A methionine on one helix of the toxin Doc, from Bacillota, marked the site addressed here. Polar side chains flanked it, and neighbouring helices presented a stretch of leucines and isoleucines.

The target, Doc: MKRLTRHQVLRLHTMLINETGGCYGLRDEGLLDSALNAPFQSFDGEDLYQTVPAKAARLGFSLINNHAFIDGNKRIGILVMLTFLEMNGFTPDCTDDELIQLGLQLAAGQMDDRQLLDWIIDHV

The starting nanobody: QVQLQESGGGLVQPGGSLRLSCAASGSTISNYIMGWYRQDPGKGRELVALIDSRGESLYAGSVKGRFTISRDNAKNTVYLEMSSLKPEDTAVYYCNAIRFSKDLRFRKFWGQGTQVTVSS

Predicted starting complex, target first:
Amino acid sequence: MKRLTRHQVLRLHTMLINETGGCYGLRDEGLLDSALNAPFQSFDGEDLYQTVPAKAARLGFSLINNHAFIDGNKRIGILVMLTFLEMNGFTPDCTDDELIQLGLQLAAGQMDDRQLLDWIIDHV
Amino acid sequence: QVQLQESGGGLVQPGGSLRLSCAASGSTISNYIMGWYRQDPGKGRELVALIDSRGESLYAGSVKGRFTISRDNAKNTVYLEMSSLKPEDTAVYYCNAIRFSKDLRFRKFWGQGTQVTVSS
């Protein structure tokens, strides 16, 4: 399974701020590490998130909600999640409006990681 | 709205080189993150490389050091220089354009793809 490294996520964040504006910078390295590692945690020898879509949902949710970056946490969470899916052979098929609504729902705290997983499954 | 057309694919021997081009029309790519993905039959698309409007780039680990992404905004075109090609690089290569805004508007466009085959 392909994973984004911390370095790659930092480069993606830089790209995102370059294109959209806002403030560069990582506010809390530990919160970033927590978000990046959460999808790959195990309990009693069993992965908590067993599929690529499940890992992607946790990754996106944790990046958005951990708030590790000074700016662009919602934007980077969505971008990293979609990139992770595509790196592992899953290409979301949805309209522009569906992606916009996903972003707004995540931004408003209206989706948990299980609901995000359902969205991913319905669109890959 | 962006329309993307790839070219430059073909059959090449292992160790060989190819240059892929992605010509954009309908809009300038100057405000887009541009990229290359590749796809094996029956699978989703896998990231190969990304490049932003300022030239910041990112590569998949499997191609780093062998592939170079570049852009020429004046020609509205993105390139993928591929060297030291291996049989596992065989795929349809797709050009991609991504735009984000601060208000979370996300746009993604795909080209039609160009076949790269690495075989003796």

Every structure and binding outcome below came from a model's predictions, and none was measured. Residues are numbered sequentially along each chain, without an antibody scheme, and belong to the nanobody unless marked as Doc's. Each step mutated the template, meaning the best design up to that point.

## Step 1: Positions 31, 59, 104 and 107

Mutating asparagine 31 to aspartate, tyrosine 59 to lysine, leucine 104 to valine and arginine 107 to glutamine lowered predicted affinity. Lys59 lost a backbone hydrogen bond to Doc's Gln8, the shorter Val104 no longer packed against Doc's Gly103, and neutral Gln107 gave up a salt bridge to Doc's Asp96. The starting design remained the template.

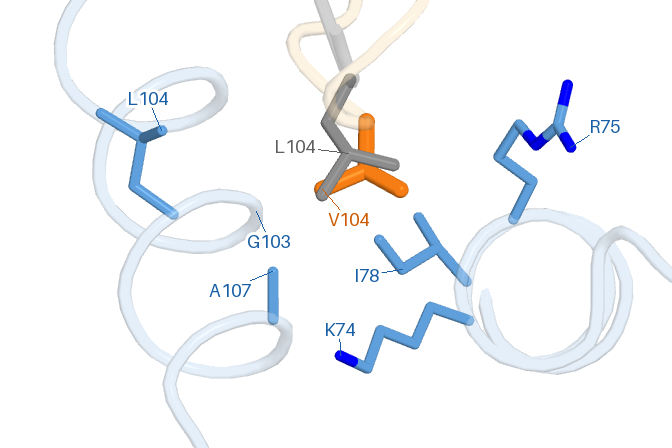
Leucine 104 (old side chain, gray) to valine (new, orange), with Doc's Lys74, Arg75 and Gly103 (blue). Here and below, any dashes link polar atoms that lie close in one sampled model; the description keeps to bonds found in a majority of the models.

## Step 2: Positions 56 and 100

With glutamate 56 to aspartate and phenylalanine 100 to isoleucine, the modelled interface improved. In the CDR2 loop, Asp56 traded a salt bridge with Doc's Arg11 for a hydrogen bond to Doc's Asn18. In CDR3, Ile100 still lay against Doc's Arg75 and Leu79, and its backbone now bonded to Doc's Thr20, perhaps because a smaller side chain let the loop settle. This design became the template.

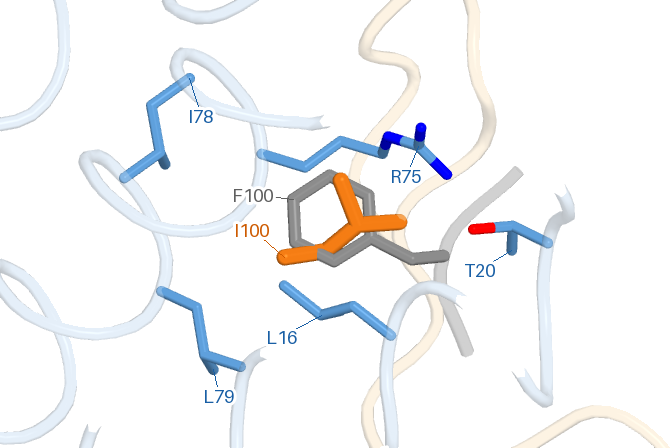
Phenylalanine 100 to isoleucine, with Doc's Thr20, Arg75 and Leu79.

## Step 3: Positions 32, 33, 101 and 104

Predicted affinity fell sharply with tyrosine 32 to phenylalanine, isoleucine 33 to leucine, serine 101 to phenylalanine and leucine 104 to arginine. Arg104 lost packing against Doc's Ile78 and Gly103 and brought a positive charge near Doc's Lys74, a likely repulsion. In CDR1, Leu33 only grazed Doc's Met15 and Glu19, where isoleucine had rested. All four were discarded.

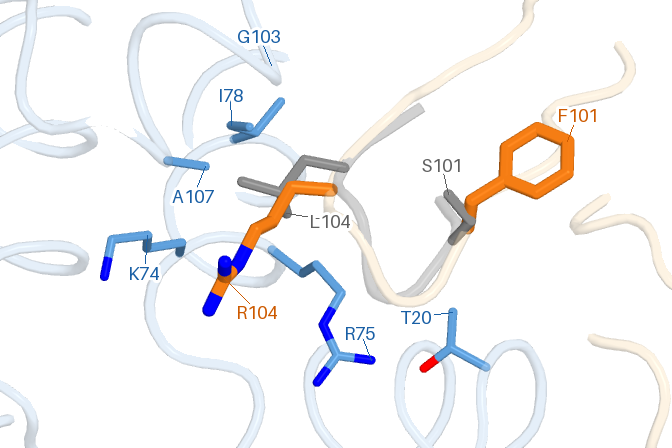
Leucine 104 to arginine and serine 101 to phenylalanine, with Doc's Thr20, Lys74 and Arg75.

## Step 4: Positions 58, 101, 104 and 108

Leucine 58 to tyrosine, serine 101 to glycine, leucine 104 to asparagine and lysine 108 to tyrosine left predicted affinity about level. Tyr58 hydrogen-bonded to Doc's Gln8, and Tyr108 exchanged a salt bridge with Doc's Glu86 for contacts with Doc's Leu79, Leu82 and Thr83. Asn104 bonded to Doc's Arg75 but surrendered the leucine's packing. Gains and losses may have cancelled, and the template stayed.

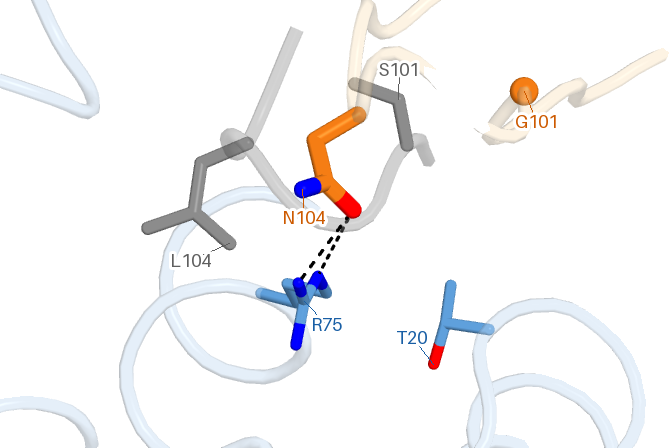
Leucine 104 to asparagine and serine 101 to glycine near Doc's Thr20 and Arg75, with the old binder overlaid on the new pose.

## Step 5: Positions 33, 102, 105 and 108

The modelled interaction weakened with isoleucine 33 to leucine, lysine 102 to arginine, arginine 105 to lysine and lysine 108 to arginine. Arg102 gained a salt bridge to Doc's Asp71, and Arg108 a hydrogen bond to the backbone of Doc's Pro92. However, Leu33 lost its packing with Doc's Glu19, as did Leu104 with Doc's Ile78, which possibly mattered more. The set was dropped.

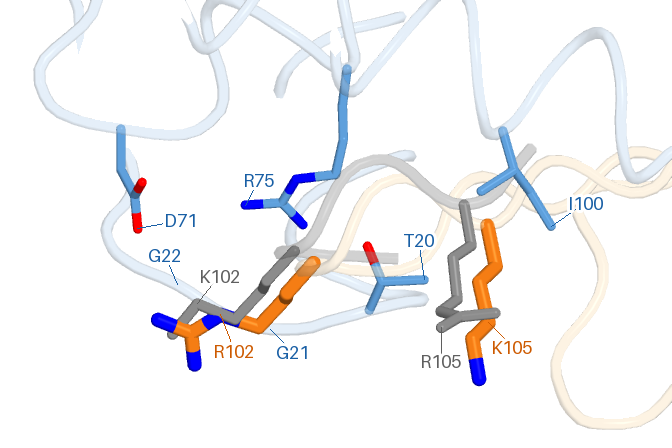
Lysine 102 to arginine and arginine 105 to lysine, with Doc's Asp71, Arg75 and Ile100.

## Step 6: Positions 101, 102, 106 and 108

Serine 101 to proline, lysine 102 to arginine, phenylalanine 106 to isoleucine and lysine 108 to arginine raised predicted affinity. Ile106 kept hydrophobic contact with Doc's Ile78 and Leu99. Arg108 left Doc's Glu86 for Doc's Leu99 and Pro92 backbone, while framework residues Tyr37 and Arg45 bonded to Doc's Glu86 and Thr91, respectively. Pro101 hardly met the target but may have stiffened the loop. All four entered the template.

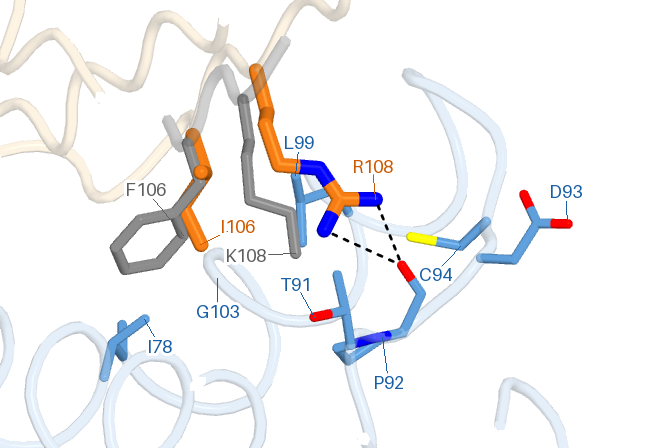
Phenylalanine 106 to isoleucine and lysine 108 to arginine, with Doc's Ile78, Pro92 and Leu99.

## Step 7: Positions 32 and 59

Tyrosine 32 to isoleucine and tyrosine 59 to phenylalanine made binding less likely, by the model. Both tyrosines had been peripheral, and Ile32 even gained a backbone hydrogen bond to Doc's Glu19. The cost may have been indirect, since Arg45 lost its hold on Doc's Thr91. Neither mutation was kept.

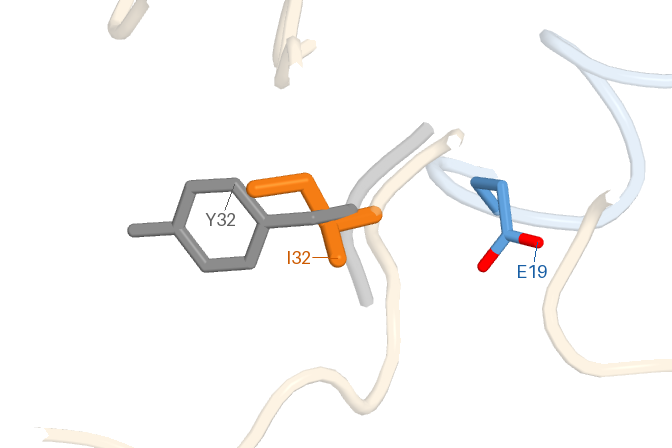
Tyrosine 32 to isoleucine, beside Doc's Glu19.

## Step 8: Positions 33, 50, 58 and 106

After isoleucine 33 to proline, leucine 50 to glycine, leucine 58 to methionine and isoleucine 106 to phenylalanine, the modelled interface deteriorated badly. Met58 and Phe106 both touched more of the target, but Pro33 left Doc's Met15, and Leu47 lost its backbone bond to Doc's Glu86. Proline and glycine often destabilize strands and may have done so here. The template was unchanged.

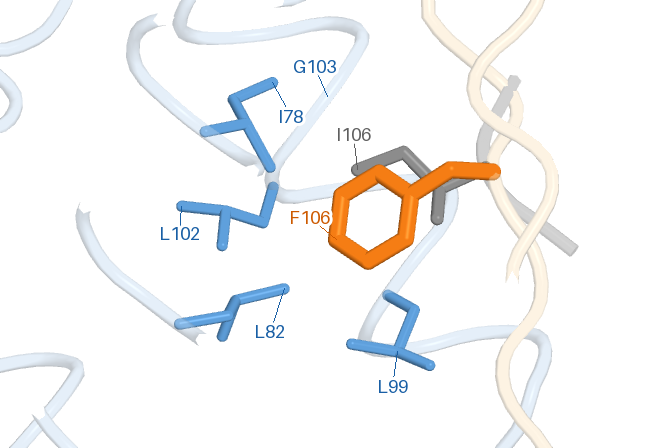
Isoleucine 106 to phenylalanine, with Doc's Ile78, Leu82, Leu99 and Leu102.

## Step 9: Positions 33 and 104

Isoleucine 33 to leucine, paired with leucine 104 to glycine, reduced predicted affinity. Leu33 kept Doc's Met15 and reached Doc's Leu79, whereas Gly104 gave up packing that had included Doc's Lys74, Arg75 and Ile78. Leu47 again parted from Doc's Glu86. Either mutation could have been responsible, and the pair was set aside.

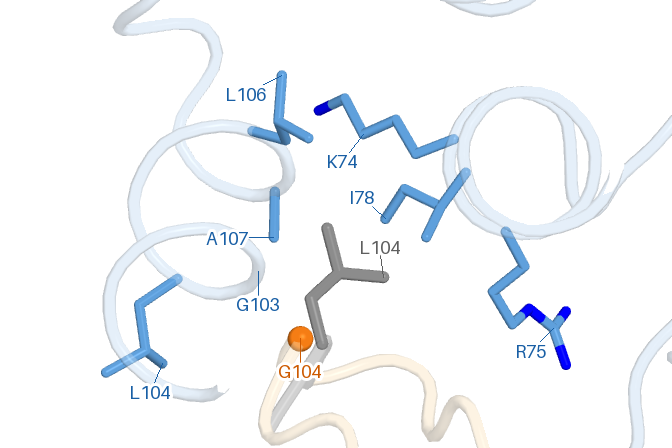
Leucine 104 to glycine, with Doc's Lys74, Arg75 and Ile78.

## Step 10: Positions 31, 52, 104 and 107

The modelled interaction grew stronger with asparagine 31 to glycine, aspartate 52 to alanine, leucine 104 to glycine and arginine 107 to tyrosine. Ala52 stayed against Doc's Met15 and sacrificed a hydrogen bond to Doc's Asn18, but removed a negative charge beside Doc's Glu19. Tyr107 leaned on Doc's Ile100, whereas the arginine had by now no lasting contact. Less repulsion and new packing plausibly offset the contacts lost at Gly104. This became the template.

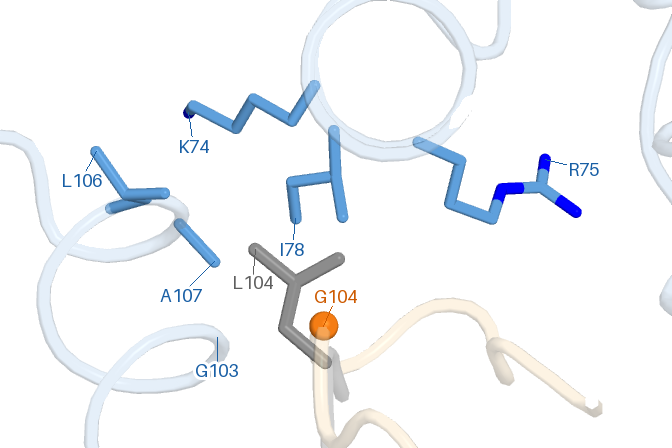
Leucine 104 to glycine, with Doc's Ile78, Gly103 and Ala107.

## Step 11: Positions 31, 33, 58 and 101

Predicted affinity dropped on mutating glycine 31 to aspartate, isoleucine 33 to tyrosine, leucine 58 to phenylalanine and proline 101 to isoleucine. Both new rings reached as far as Doc's Thr83, yet Arg45 lost Doc's Thr91 and Glu46 lost its salt bridge with Doc's Lys2. The added bulk may have shifted the framework, and the template stood.

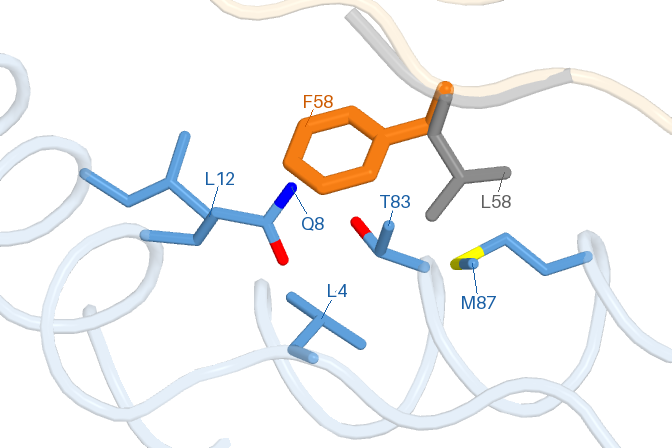
Leucine 58 to phenylalanine near Doc's Leu4, Thr83 and Met87, with the old binder overlaid on the new pose.

## Step 12: Positions 31, 51, 98 and 106

Glycine 31 to leucine, isoleucine 51 to threonine, isoleucine 98 to serine and isoleucine 106 to lysine made the design far less likely to bind, by the model. It could not be placed reliably on Doc, so its contacts were unknown. Ile106 had nestled among Doc's Ile78, Leu82 and Leu99, where burying a charge would probably be costly. Polar Thr51 and Ser98 might also have unsettled the nanobody's fold. Nothing was carried forward.

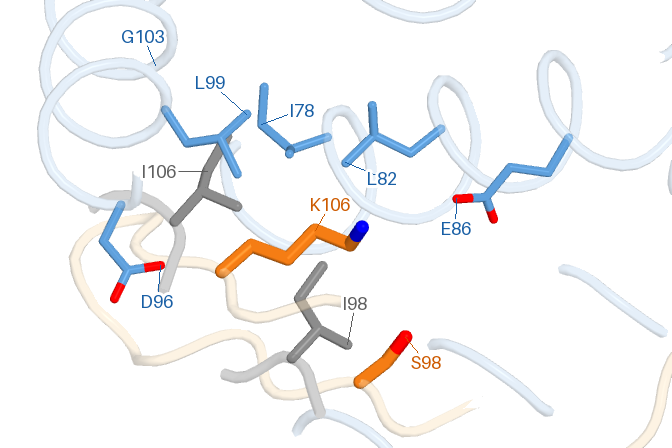
Isoleucine 106 to lysine and isoleucine 98 to serine, with Doc's Ile78, Leu82 and Leu99.

## Step 13: Positions 54, 57, 58 and 101

The modelled interaction held roughly steady under arginine 54 to lysine, serine 57 to glycine, leucine 58 to phenylalanine and proline 101 to threonine. Lys54 and Gly57 kept hydrogen bonds to Doc's Asn18 and Arg11 using backbone atoms, which may explain the tolerance. Phe58 spread over more surface, but Ile100 lost its bond to Doc's Thr20. The template was retained.

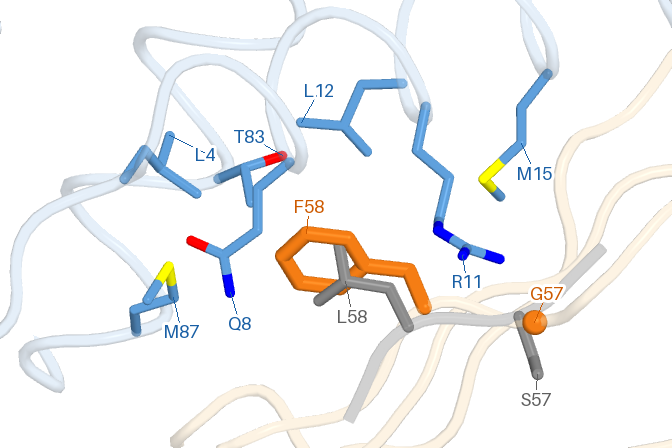
Leucine 58 to phenylalanine and serine 57 to glycine, with Doc's Gln8, Arg11 and Leu12.

## Step 14: Positions 56 and 106

With aspartate 56 to leucine and isoleucine 106 to valine, the modelled interface deteriorated. Leu56 added packing against Doc's Arg11 and Thr14. Val106, only one carbon smaller than isoleucine, kept Doc's Leu99 but lost Doc's Ile78, Leu82 and Gly103, suggesting an underfilled hydrophobic patch. Both were discarded.

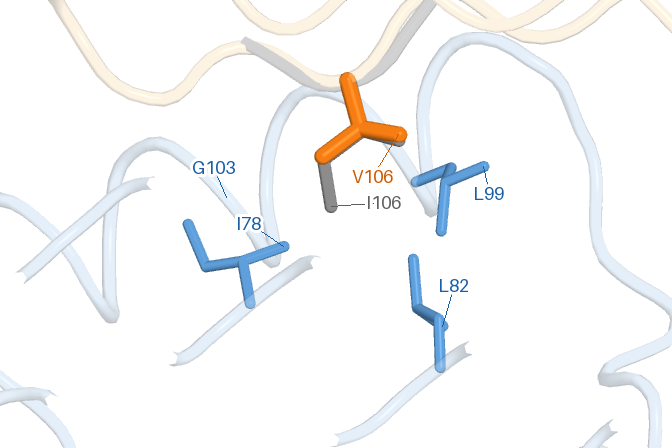
Isoleucine 106 to valine, with Doc's Ile78, Leu82, Leu99 and Gly103.

## Step 15: Positions 54 and 104

Arginine 54 to asparagine and glycine 104 to leucine weakened the modelled interaction. The shorter Asn54 lost the hydrogen bond to Doc's Asn18. Leu104 recovered its earlier packing, but Ile106 slipped from Doc's Leu82 and Tyr107 from Doc's Ile100, so bulk here may have displaced its neighbours. The template stayed.

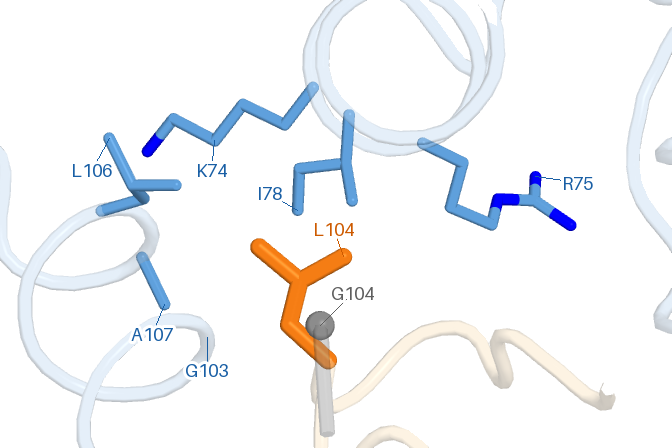
Glycine 104 to leucine, with Doc's Lys74, Arg75 and Ile78.

## Step 16: Positions 33, 54, 101 and 106

Isoleucine 33 to leucine, arginine 54 to aspartate, proline 101 to alanine and isoleucine 106 to valine brought a steep fall in predicted affinity. Val106 again held only Doc's Leu99, and Arg108 lost its bond to Doc's Pro92. Asp54 still bonded to Doc's Asn18, though its charge may have suited Doc's adjacent Glu19 poorly. None was adopted.

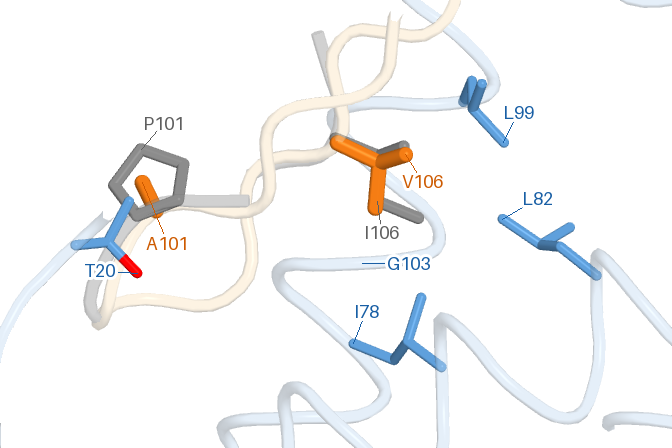
Isoleucine 106 to valine and proline 101 to alanine, with Doc's Thr20, Leu82 and Leu99.

## Step 17: Positions 31, 103, 104 and 107

By the model, binding became less likely with glycine 31 to asparagine, aspartate 103 to methionine, glycine 104 to valine and tyrosine 107 to valine. Val104 gained packing around Doc's Ile78, but Val107 lost the tyrosine's contact with Doc's Ile100. Ile33 also left Doc's Met15, and Ile106 left Doc's Leu82. These losses apparently dominated, and the template was kept.

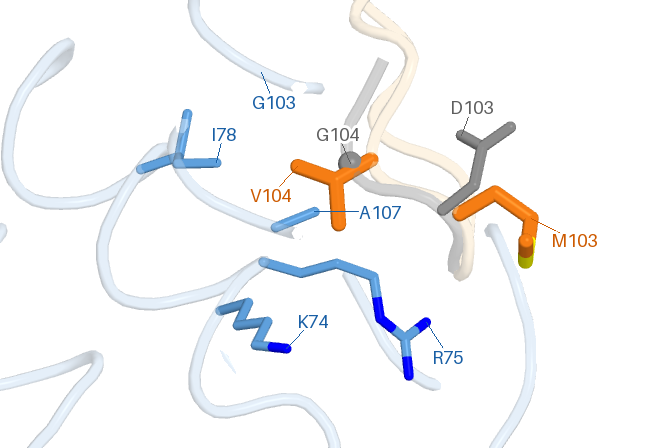
Glycine 104 to valine and aspartate 103 to methionine, with Doc's Ile78, Gly103 and Ala107.

## Step 18: Positions 51, 57, 100 and 105

Predicted affinity fell with isoleucine 51 to alanine, serine 57 to valine, isoleucine 100 to phenylalanine and arginine 105 to threonine. Val57 and Thr105 preserved their predecessors' contacts. Phe100 reached Doc's Leu16 but lost the backbone bond to Doc's Thr20, reversing a gain from step 2 and again suggesting that isoleucine fitted better. The set was rejected.

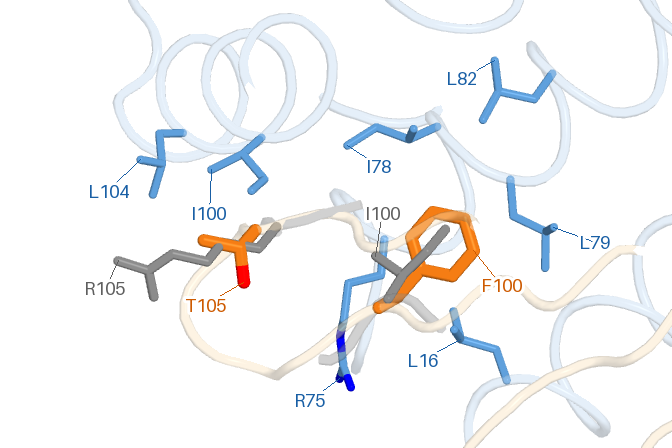
Isoleucine 100 to phenylalanine and arginine 105 to threonine, with Doc's Leu16, Leu79, Ile100 and Leu104.

## What Doc asked of a binder

The best design was the template from step 10, which also carried the mutations of steps 2 and 6. Its modelled interface was confident, and its predicted affinity stood far above that of the start.

Its sequence: QVQLQESGGGLVQPGGSLRLSCAASGSTISGYIMGWYRQDPGKGRELVALIASRGDSLYAGSVKGRFTISRDNAKNTVYLEMSSLKPEDTAVYYCNAIRIPRDGRIYRFWGQGTQVTVSS

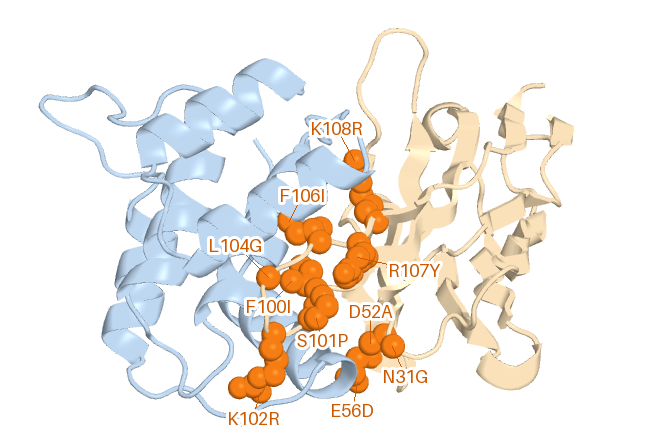
The final complex, with Doc pale blue, the nanobody pale orange and side chains that differ from the start as orange spheres.

The predictions favored medium-sized hydrophobic side chains at the core: Ile33 on Doc's Met15, Ile100 on Doc's Ile78 and Leu79, and Ile106 among Doc's Ile78, Leu82 and Leu99. Every step that replaced one of these isoleucines fared worse, although no mutation was tested alone.

Around them, the model preferred a small neutral residue at 52, a long hydrogen-bonding one at 54, an aromatic ring at 107, arginine at 108 and, in that company, glycine at 104. It also favored designs that kept the framework against Doc's Glu86 and Thr91. The predictions argued against like charges beside Doc's Glu19 or Lys74, a charged or undersized residue at 106, and extra bulk that gained contacts at the expense of those already in place.